A protein surface that mixes oily and charged side chains poses a chemical problem. A binder gains by covering the nonpolar parts, but any polar group it buries along the way gives up water and needs a new partner. The site here, on a DUF4440 domain-containing protein from Pelagibius, is such a mixture: leucine, valine and phenylalanine lie close to arginine and aspartate.

The target's sequence is: MNAETEIAEVLYTLEARLMDPLVRCSPSVVDGLLSDDFVEFGSSGRVYDKAIMIEALRQDPGFDGPRTIINFKALELSSLVVLVTYRIRETGTIRSSIWRSNGEYWEMVFHQGTRSASG

The starting binder is a nanobody: QVQLVESGGGLVQAGGSLRLSCAASGFTFSNANVAWYRQAPGKEREWVAAIYAEGDSIRYADSVKGRFTISRDNAKNTVYLQMNSLKPEDTAVYYCNVLVPKNKYSPYYYWGQGTQVTVSA

Structure prediction before any mutation:
């Protein structure tokens, strides 16, 4: 069993959890997945902090259709900090996130969505 | 042990009504977000309605607004979907999907096995 594979599987699960509409509609669950200093640069160019993101997800949780993670990769920057990159099949956007461990659980510190140049 | 049981499906004429139930054992619905989904033969599963623990917020898909009502009875540990003015296009297997935060970092997901709803013209 490979430690890098285990971390990647955990972070894939957490990324997929943040895409689940039932999770997005639960401020308390999202609050636990995002760090207090969370920042996102959205694919539209909008900047979100944690409070703005929680409300945005509650208002538009994505019940309209699936969001499928493909090409998921995790790069350990340290034992406590991991960069993940992936695509969303349905939108064609490319994504990156930085996850930080506090020893008990992982929190997302940063997320960026970017429109794909090739689609 | 955790179980979700959907019930209340059946055959009904267009314009009729059915009430679906999603009953839980092994955990309480008071902290749960609950959604109903449906899947017609040959189609992808689609969302129908949701009720959220926080603030008892309720949302509906556009195709069912005004006809369906979701509600929760925490004393009976059950979520209901009242379906009125049923149409043939409402024919599907209806599934209960439940998110229960065990704690805010490790939520549990549960799906029921589904209950068939058939609406004849």
């Amino acid at each position: 069993m490979n430690a890098e594979t285990e971390i990647a599987e955990v972070l894939y699960t957490l990324e997929a959890r943040l895409m689940d509409p039932l999770v997005r509609c639960s401020p308390s669950v999202v609050d636990g997945l995002l760090s207090d200093d969370f920042v996102e640069f959205g694919s539209s160019g909008r900047v979100y902090d944690k409070a703005i993101m929680i409300e945005a997800l509650r208002q538009d949780p994505g019940f309209d259709g699936p969001r499928t993670i493909i090409n998921f990769k995790a790069l350990e920057l340290s034992s406590l900090v991991v960069l993940v990159t992936y695509r969303i099949r349905e939108t064609g956007t490319i994504r990156s996130s930085i996850w930080r461990s506090n020893g008990e659980y992982w929190e997302m510190v940063f997320h960026q969505g970017t429109r794909s140049a090739s689609g | 042990q955790v179980q979700l049981v959907e019930s209340g499906g059946g055959l009904v004429q267009a314009g009729g009504s059915l009430r679906l139930s999603c009953a839980a054992s092994g955990f309480t619905f008071s902290n749960a977000n609950v959604a109903w989904y449906r899947q017609a033969p040959g189609k992808e599963r689609e969302w129908v309605a949701a009720i959220y623990a926080e603030g008892d917020s309720i949302r509906y898909a556009d195709s069912v607004k005004g006809r369906f009502t979701i509600s929760r009875d925490n004393a009976k540990n059950t979520v209901y979907l009242q379906m009125n003015s049923l149409k043939p296009e409402d024919t599907a297997v209806y599934y209960c999907n439940v998110l229960v935060p065990k704690n805010k970092y490790s939520p549990y997901y549960y799906w029921g096995q589904g209950t068939q709803v058939t609406v004849s013209a």

Every structure and every effect on binding here is a computational prediction, not an experimental measurement. Numbering runs sequentially along each chain, not by an antibody scheme. Mutations are always in the nanobody, and each design is compared with the working design, the best so far.

What happens when CDR3 takes P101I and Y109F together? P101 only grazes the target's V29, while Y109 hydrogen-bonds to the target's D20 and lies against both D20 and V23. The pair is expected to enhance affinity, and this becomes the working design. I101 now rests on V29, and F109 meets the target's V23 and R17. Added nonpolar contact may outweigh the lost hydrogen bond, though this design cannot divide the credit.

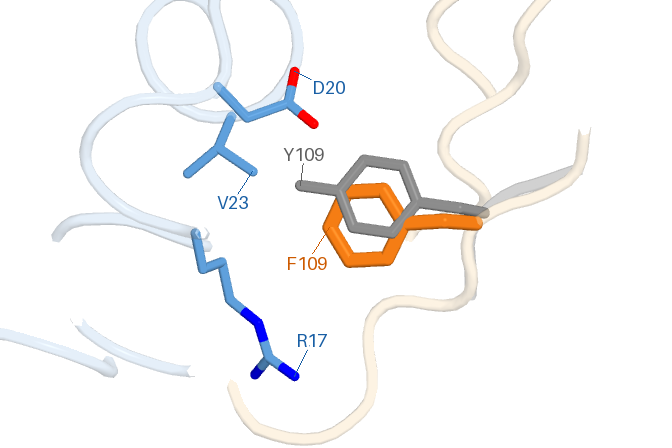
Y109F beside the target's R17, D20 and V23, with the old side chain gray, the new one orange and target residues blue. The close-ups each come from a single predicted structure, whose polar contacts are dashed; only those that persist from model to model count as bonds in the text.

How about N33S in CDR1 with Y52F in CDR2? N33 hydrogen-bonds to the target's S26 and the backbone of its L22, and Y52 sits against the target's L22, C25 and F63. The combination is predicted to stabilize the complex, so both are kept. S33 makes only faint contact, while F52 keeps the tyrosine's neighbors. Removing a hydroxyl from oily surroundings could explain the gain, which comes despite the nanobody's R59 now lying near the like-charged R58 of the target.

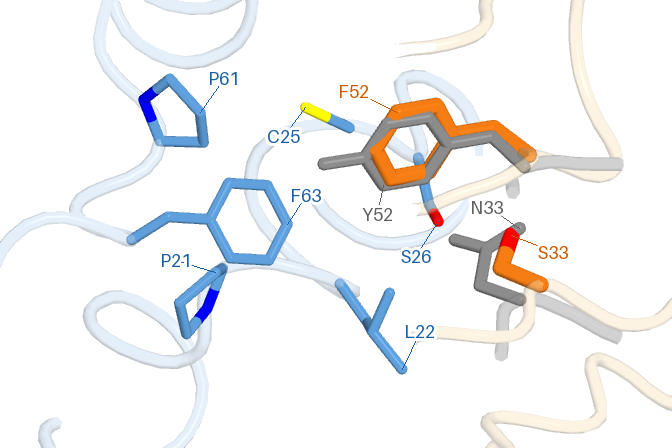
Y52F and N33S, with the target's L22, C25, S26 and F63.

What does P107V do in CDR3? The proline contacts the target's R17 and V29. Valine is expected to help, and it joins the working design. It has the same partners, but elsewhere S33 settles against the target's L22 and F109 against its D20. Releasing proline's backbone constraint may let the loop seat more closely.

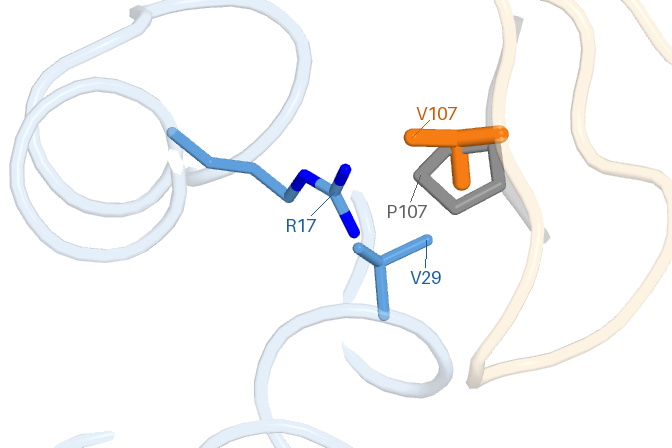
P107V next to the target's R17 and V29.

Does S106N, next door, make a difference? S106 has no consistent contact with the target. Predicted affinity is essentially unchanged, and serine stays. The asparagine only brushes the target's Y105, which suggests that this position is peripheral.

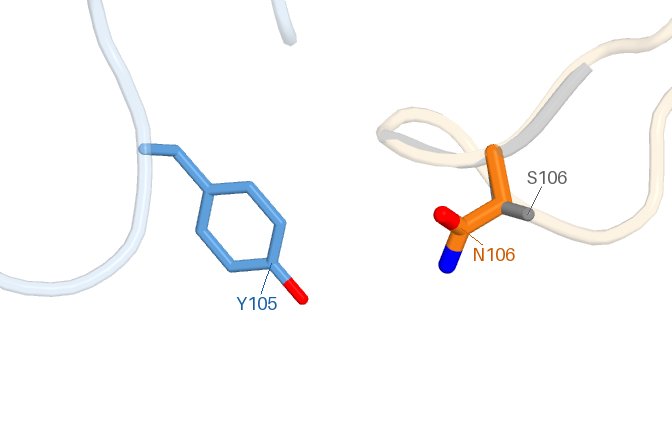
S106N and the target's Y105.

What if F52Y alone restores the CDR2 tyrosine? F52 lies against the target's L22, C25 and F63. The reversal is expected to reduce affinity and is dropped. Tyrosine touches the same residues, but the nanobody's E54 loses a contact with the target's S28. The hydroxyl is the only chemical difference, so it probably fits poorly here, and its removal likely contributed to the earlier gain.

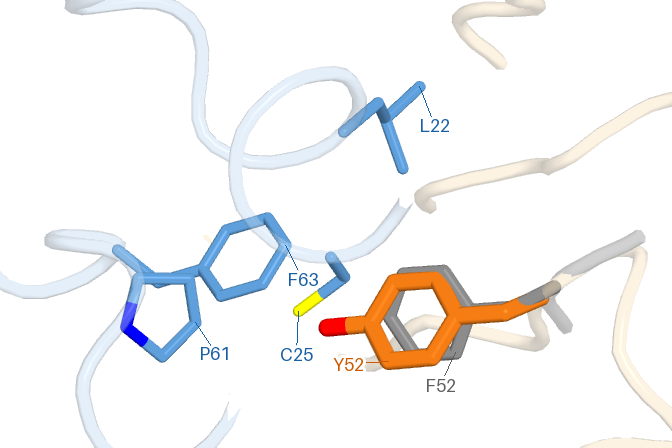
F52Y among the target's L22, C25, P61 and F63.

How do two tyrosines, A35Y and I101Y, fare? A35 in CDR1 touches the target's L22, and I101 touches its V29. This design is predicted to destabilize the complex severely. No reliable binding arrangement emerges, so its contacts cannot be read. A large ring replacing alanine's methyl group could crowd L22, but either mutation might be responsible.

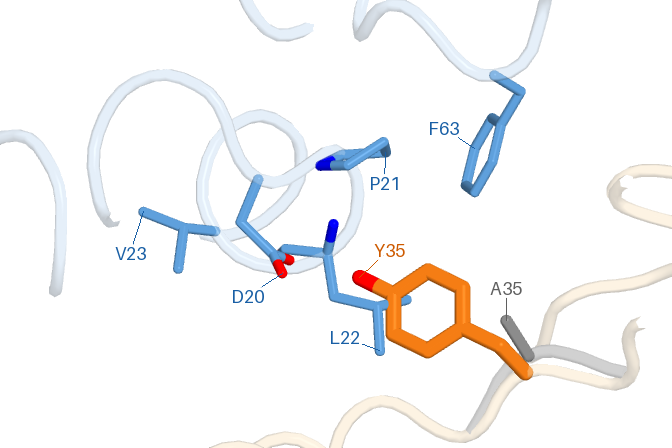
A35Y, laid onto the earlier design's pose, with the target's D20, P21, L22, V23 and F63.

What comes of pairing F52Y with K104N? F52 occupies the target's L22, C25 and F63 patch, while K104 in CDR3 forms a salt bridge with the target's D31 and leans on its G32. Together they are expected to hurt badly. Y52 keeps the ring's contacts, and N104 hydrogen-bonds to D31 and touches the target's S28. The loss exceeds that of F52Y alone, suggesting that a neutral hydrogen bond is a poor substitute for the charge pair.

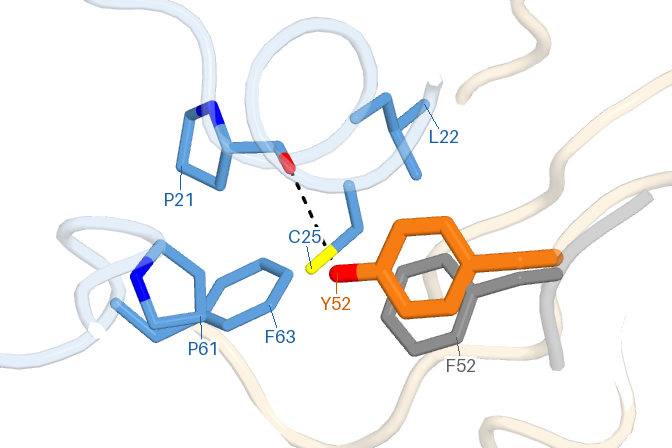
F52Y with the target's P21, L22, C25 and F63.

And if F52V replaces the ring with a small branched side chain? The phenylalanine reaches the target's L22, C25 and F63. The complex is predicted to be about as stable as before, and F52 stays. Valine retains only C25, so the contacts alone do not explain the tie. Being nonpolar may matter more here than being aromatic.

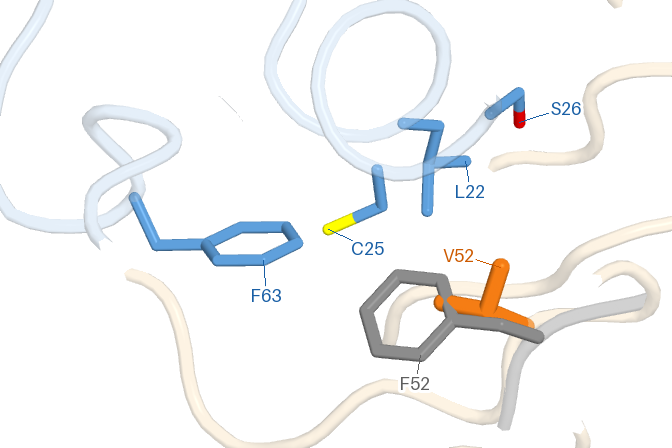
F52V near the target's L22, C25, S26 and F63.

What is the effect of A35P? The alanine's methyl group meets the target's L22. Proline is expected to reduce affinity sharply, and the modelling finds no convincing placement for the nanobody. Proline lacks a backbone NH and restricts the chain, so it may distort the strand that faces L22.

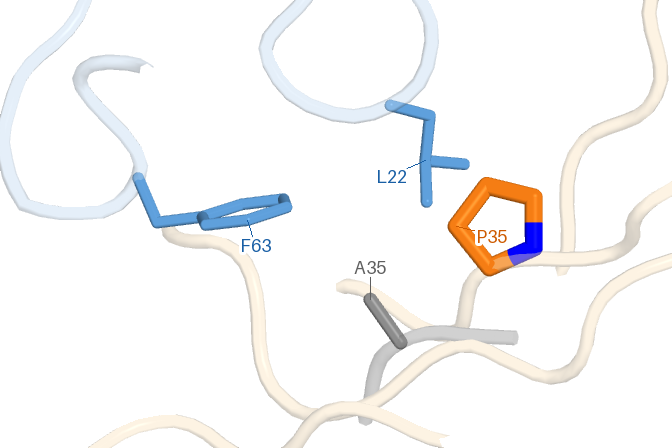
A35P with the target's L22 and F63.

How does the interface respond to E54N plus V98L? E54 in CDR2 lies along the target's S26, P27 and S28, hydrogen-bonding to both the side chain and backbone of S28. V98 in CDR3 scarcely reaches the target's L22. The pair is predicted to destabilize the complex greatly. Neither new residue holds a lasting contact. The shorter, neutral asparagine's loss of those hydrogen bonds is the likelier cause, although V98L may contribute.

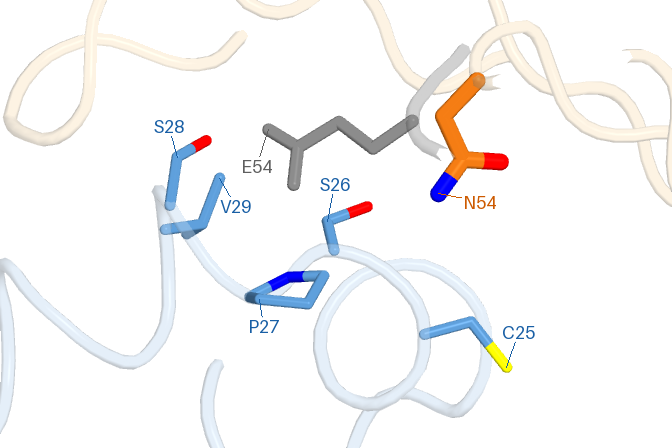
E54N beside the target's stretch from C25 to V29.

What about A35K with L99I? Both original residues touch the target's L22, and L99 in CDR3 also covers its V23. The expected loss of affinity is large, with no dependable model of the complex. Lysine would put a long, charged side chain against leucine, and isoleucine branches closer to the backbone, so either could spoil the fit. None of the three designs that replace A35 has docked convincingly.

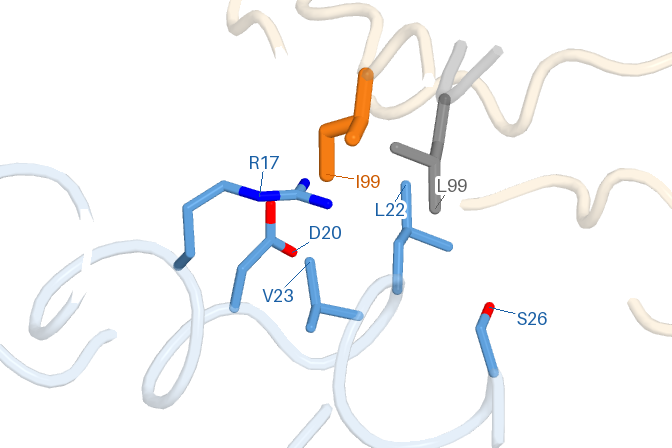
L99I with the target's D20, L22, V23 and S26.

What does the longer side chain of A50M bring to CDR2? A50 makes only glancing contact with the target's L22 and F63. Methionine is expected to hurt considerably. It reaches the target's P21 and L22, but S33 loses L22, F52 loses F63 and E54 loses a contact with S28 on the target. The extra bulk appears to shift its neighbors off their partners.

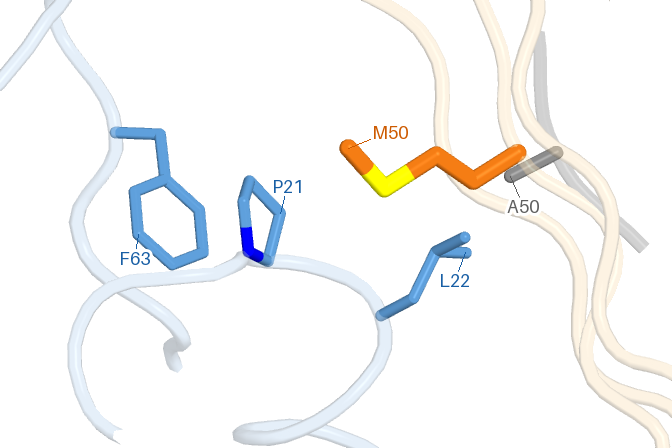
A50M facing the target's P21, L22 and F63.

How do two leucines, A50L and F52L, compare? A50 is just within reach of the target's L22 and F63, and F52 contacts both along with C25. This design is predicted to destabilize the complex markedly. L50 meets F63 and L52 keeps only C25, while S33 loses L22 and E54 loses the target's P27. Since valine was tolerated at 52 and methionine was not at 50, crowding at 50 is the stronger suspect.

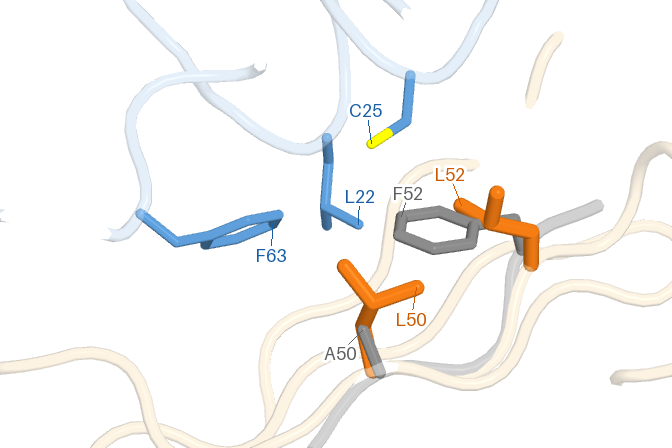
F52L and A50L, with the target's L22, C25 and F63.

Back in CDR3, what do I101G and F109Y do? I101 rests on the target's V29, and F109 on its D20 and V23. They are expected to reduce affinity steeply. Glycine makes no stable contact, and Y109 hydrogen-bonds to D20 but leaves V23. The K104 salt bridge and the contact of S33 with the target's L22 also disappear. Losing nonpolar support at both positions may loosen the loop.

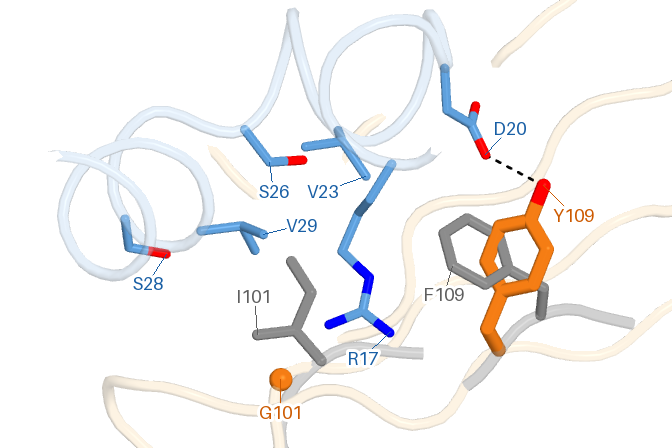
F109Y and I101G, with the target's D20, V23, S28 and V29.

What if F109Y is paired with I101L instead? The starting contacts are again I101 on the target's V29 and F109 on its D20 and V23. This is expected to hurt, though less than the glycine version. L101 touches V29 and the target's S28, while Y109 again trades V23 for a hydrogen bond, and the K104 salt bridge is again lost. The gap between these two designs suggests that a nonpolar side chain at 101 is worth having.

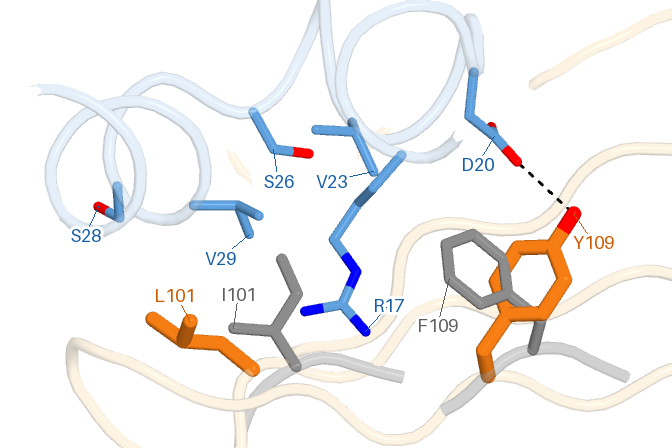
F109Y and I101L, with the target's D20, V23, S28 and V29.

Where does F52Y with L99G lead? F52 and L99 both contact the target's L22, with F52 also on C25 and F63, and L99 on V23. The result is predicted to be a far less stable complex, with no trustworthy docked structure. F52Y alone was milder, so stripping away the leucine probably removes a central part of the interface.

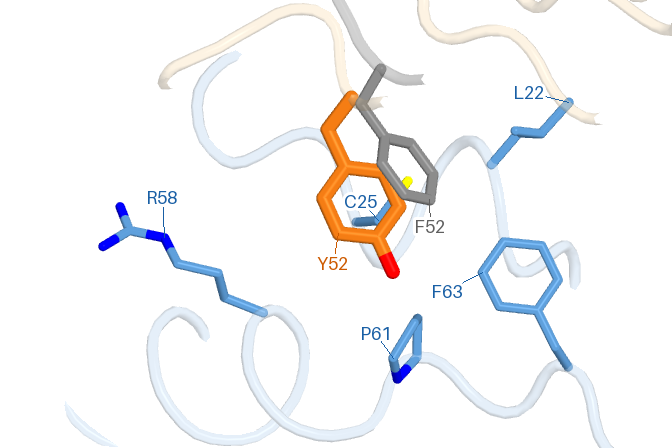
F52Y with the target's L22, C25, R58 and F63.

What does F109Y do by itself? The phenylalanine lies against the target's D20 and V23. Tyrosine is expected to reduce affinity. It keeps both contacts and this time forms no hydrogen bond to D20. Designs carrying it fall behind with or without that bond, so the hydroxyl seems not to repay the cost of leaving water.

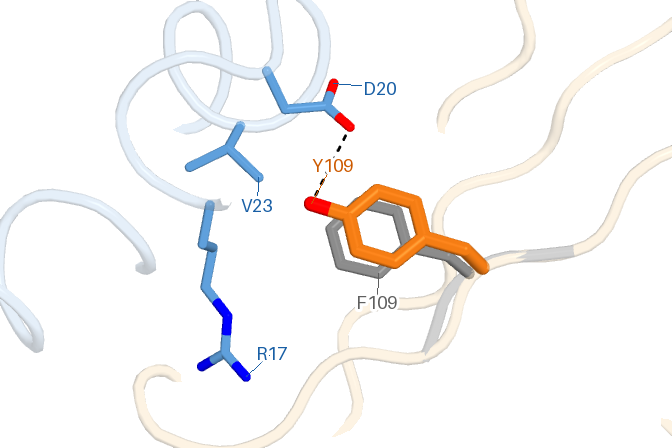
F109Y near the target's R17, D20 and V23.

How do L99F and V107T play out? L99 covers the target's L22 and V23, and V107 its R17 and V29. The pair is expected to hurt substantially. F99 keeps both partners, T107 loses R17, and the target's L22 gains F109 as a neighbor but loses S33. An oversized ring or a hydroxyl beside V29 could be the cause, and this design cannot separate them.

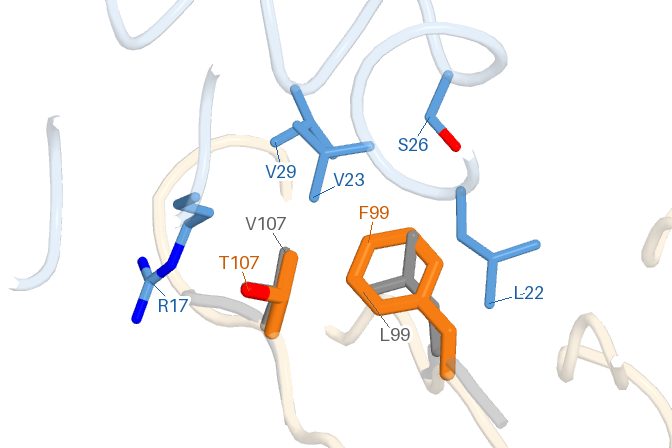
L99F and V107T, with the target's R17, L22, V23 and V29.

The best design overall is the one completed by P107V, which also carries N33S, Y52F, P101I and Y109F. Its modelled interface is confident, and its predicted affinity is far better than that of the start.

Its sequence is: QVQLVESGGGLVQAGGSLRLSCAASGFTFSNASVAWYRQAPGKEREWVAAIFAEGDSIRYADSVKGRFTISRDNAKNTVYLQMNSLKPEDTAVYYCNVLVIKNKYSVYFYWGQGTQVTVSA

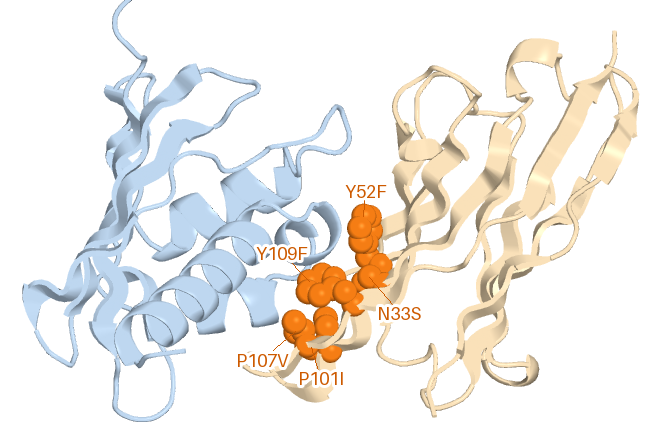
The whole final complex, with the target pale blue, the nanobody pale orange and side chains that differ from the start as orange spheres.

The predictions favor a closely fitted nonpolar cover for this target. The nanobody's A35, L99 and F52 surround the target's L22, with F52 and the framework's W47 meeting its F63. Position 52 accepts phenylalanine or valine, while 35 and 50 do best as alanine among the residues tried. In CDR3, aliphatic side chains at 101 and 107 suit the target's V29, and phenylalanine at 109 suits its V23. Two polar anchors look worth keeping, although neither was changed alone: E54 hydrogen-bonded to the target's S28, and K104 paired with its D31. The models argue against tyrosine at 52 or 109, bulk at 35 or 50, proline at 35, and glycine at 99 or 101.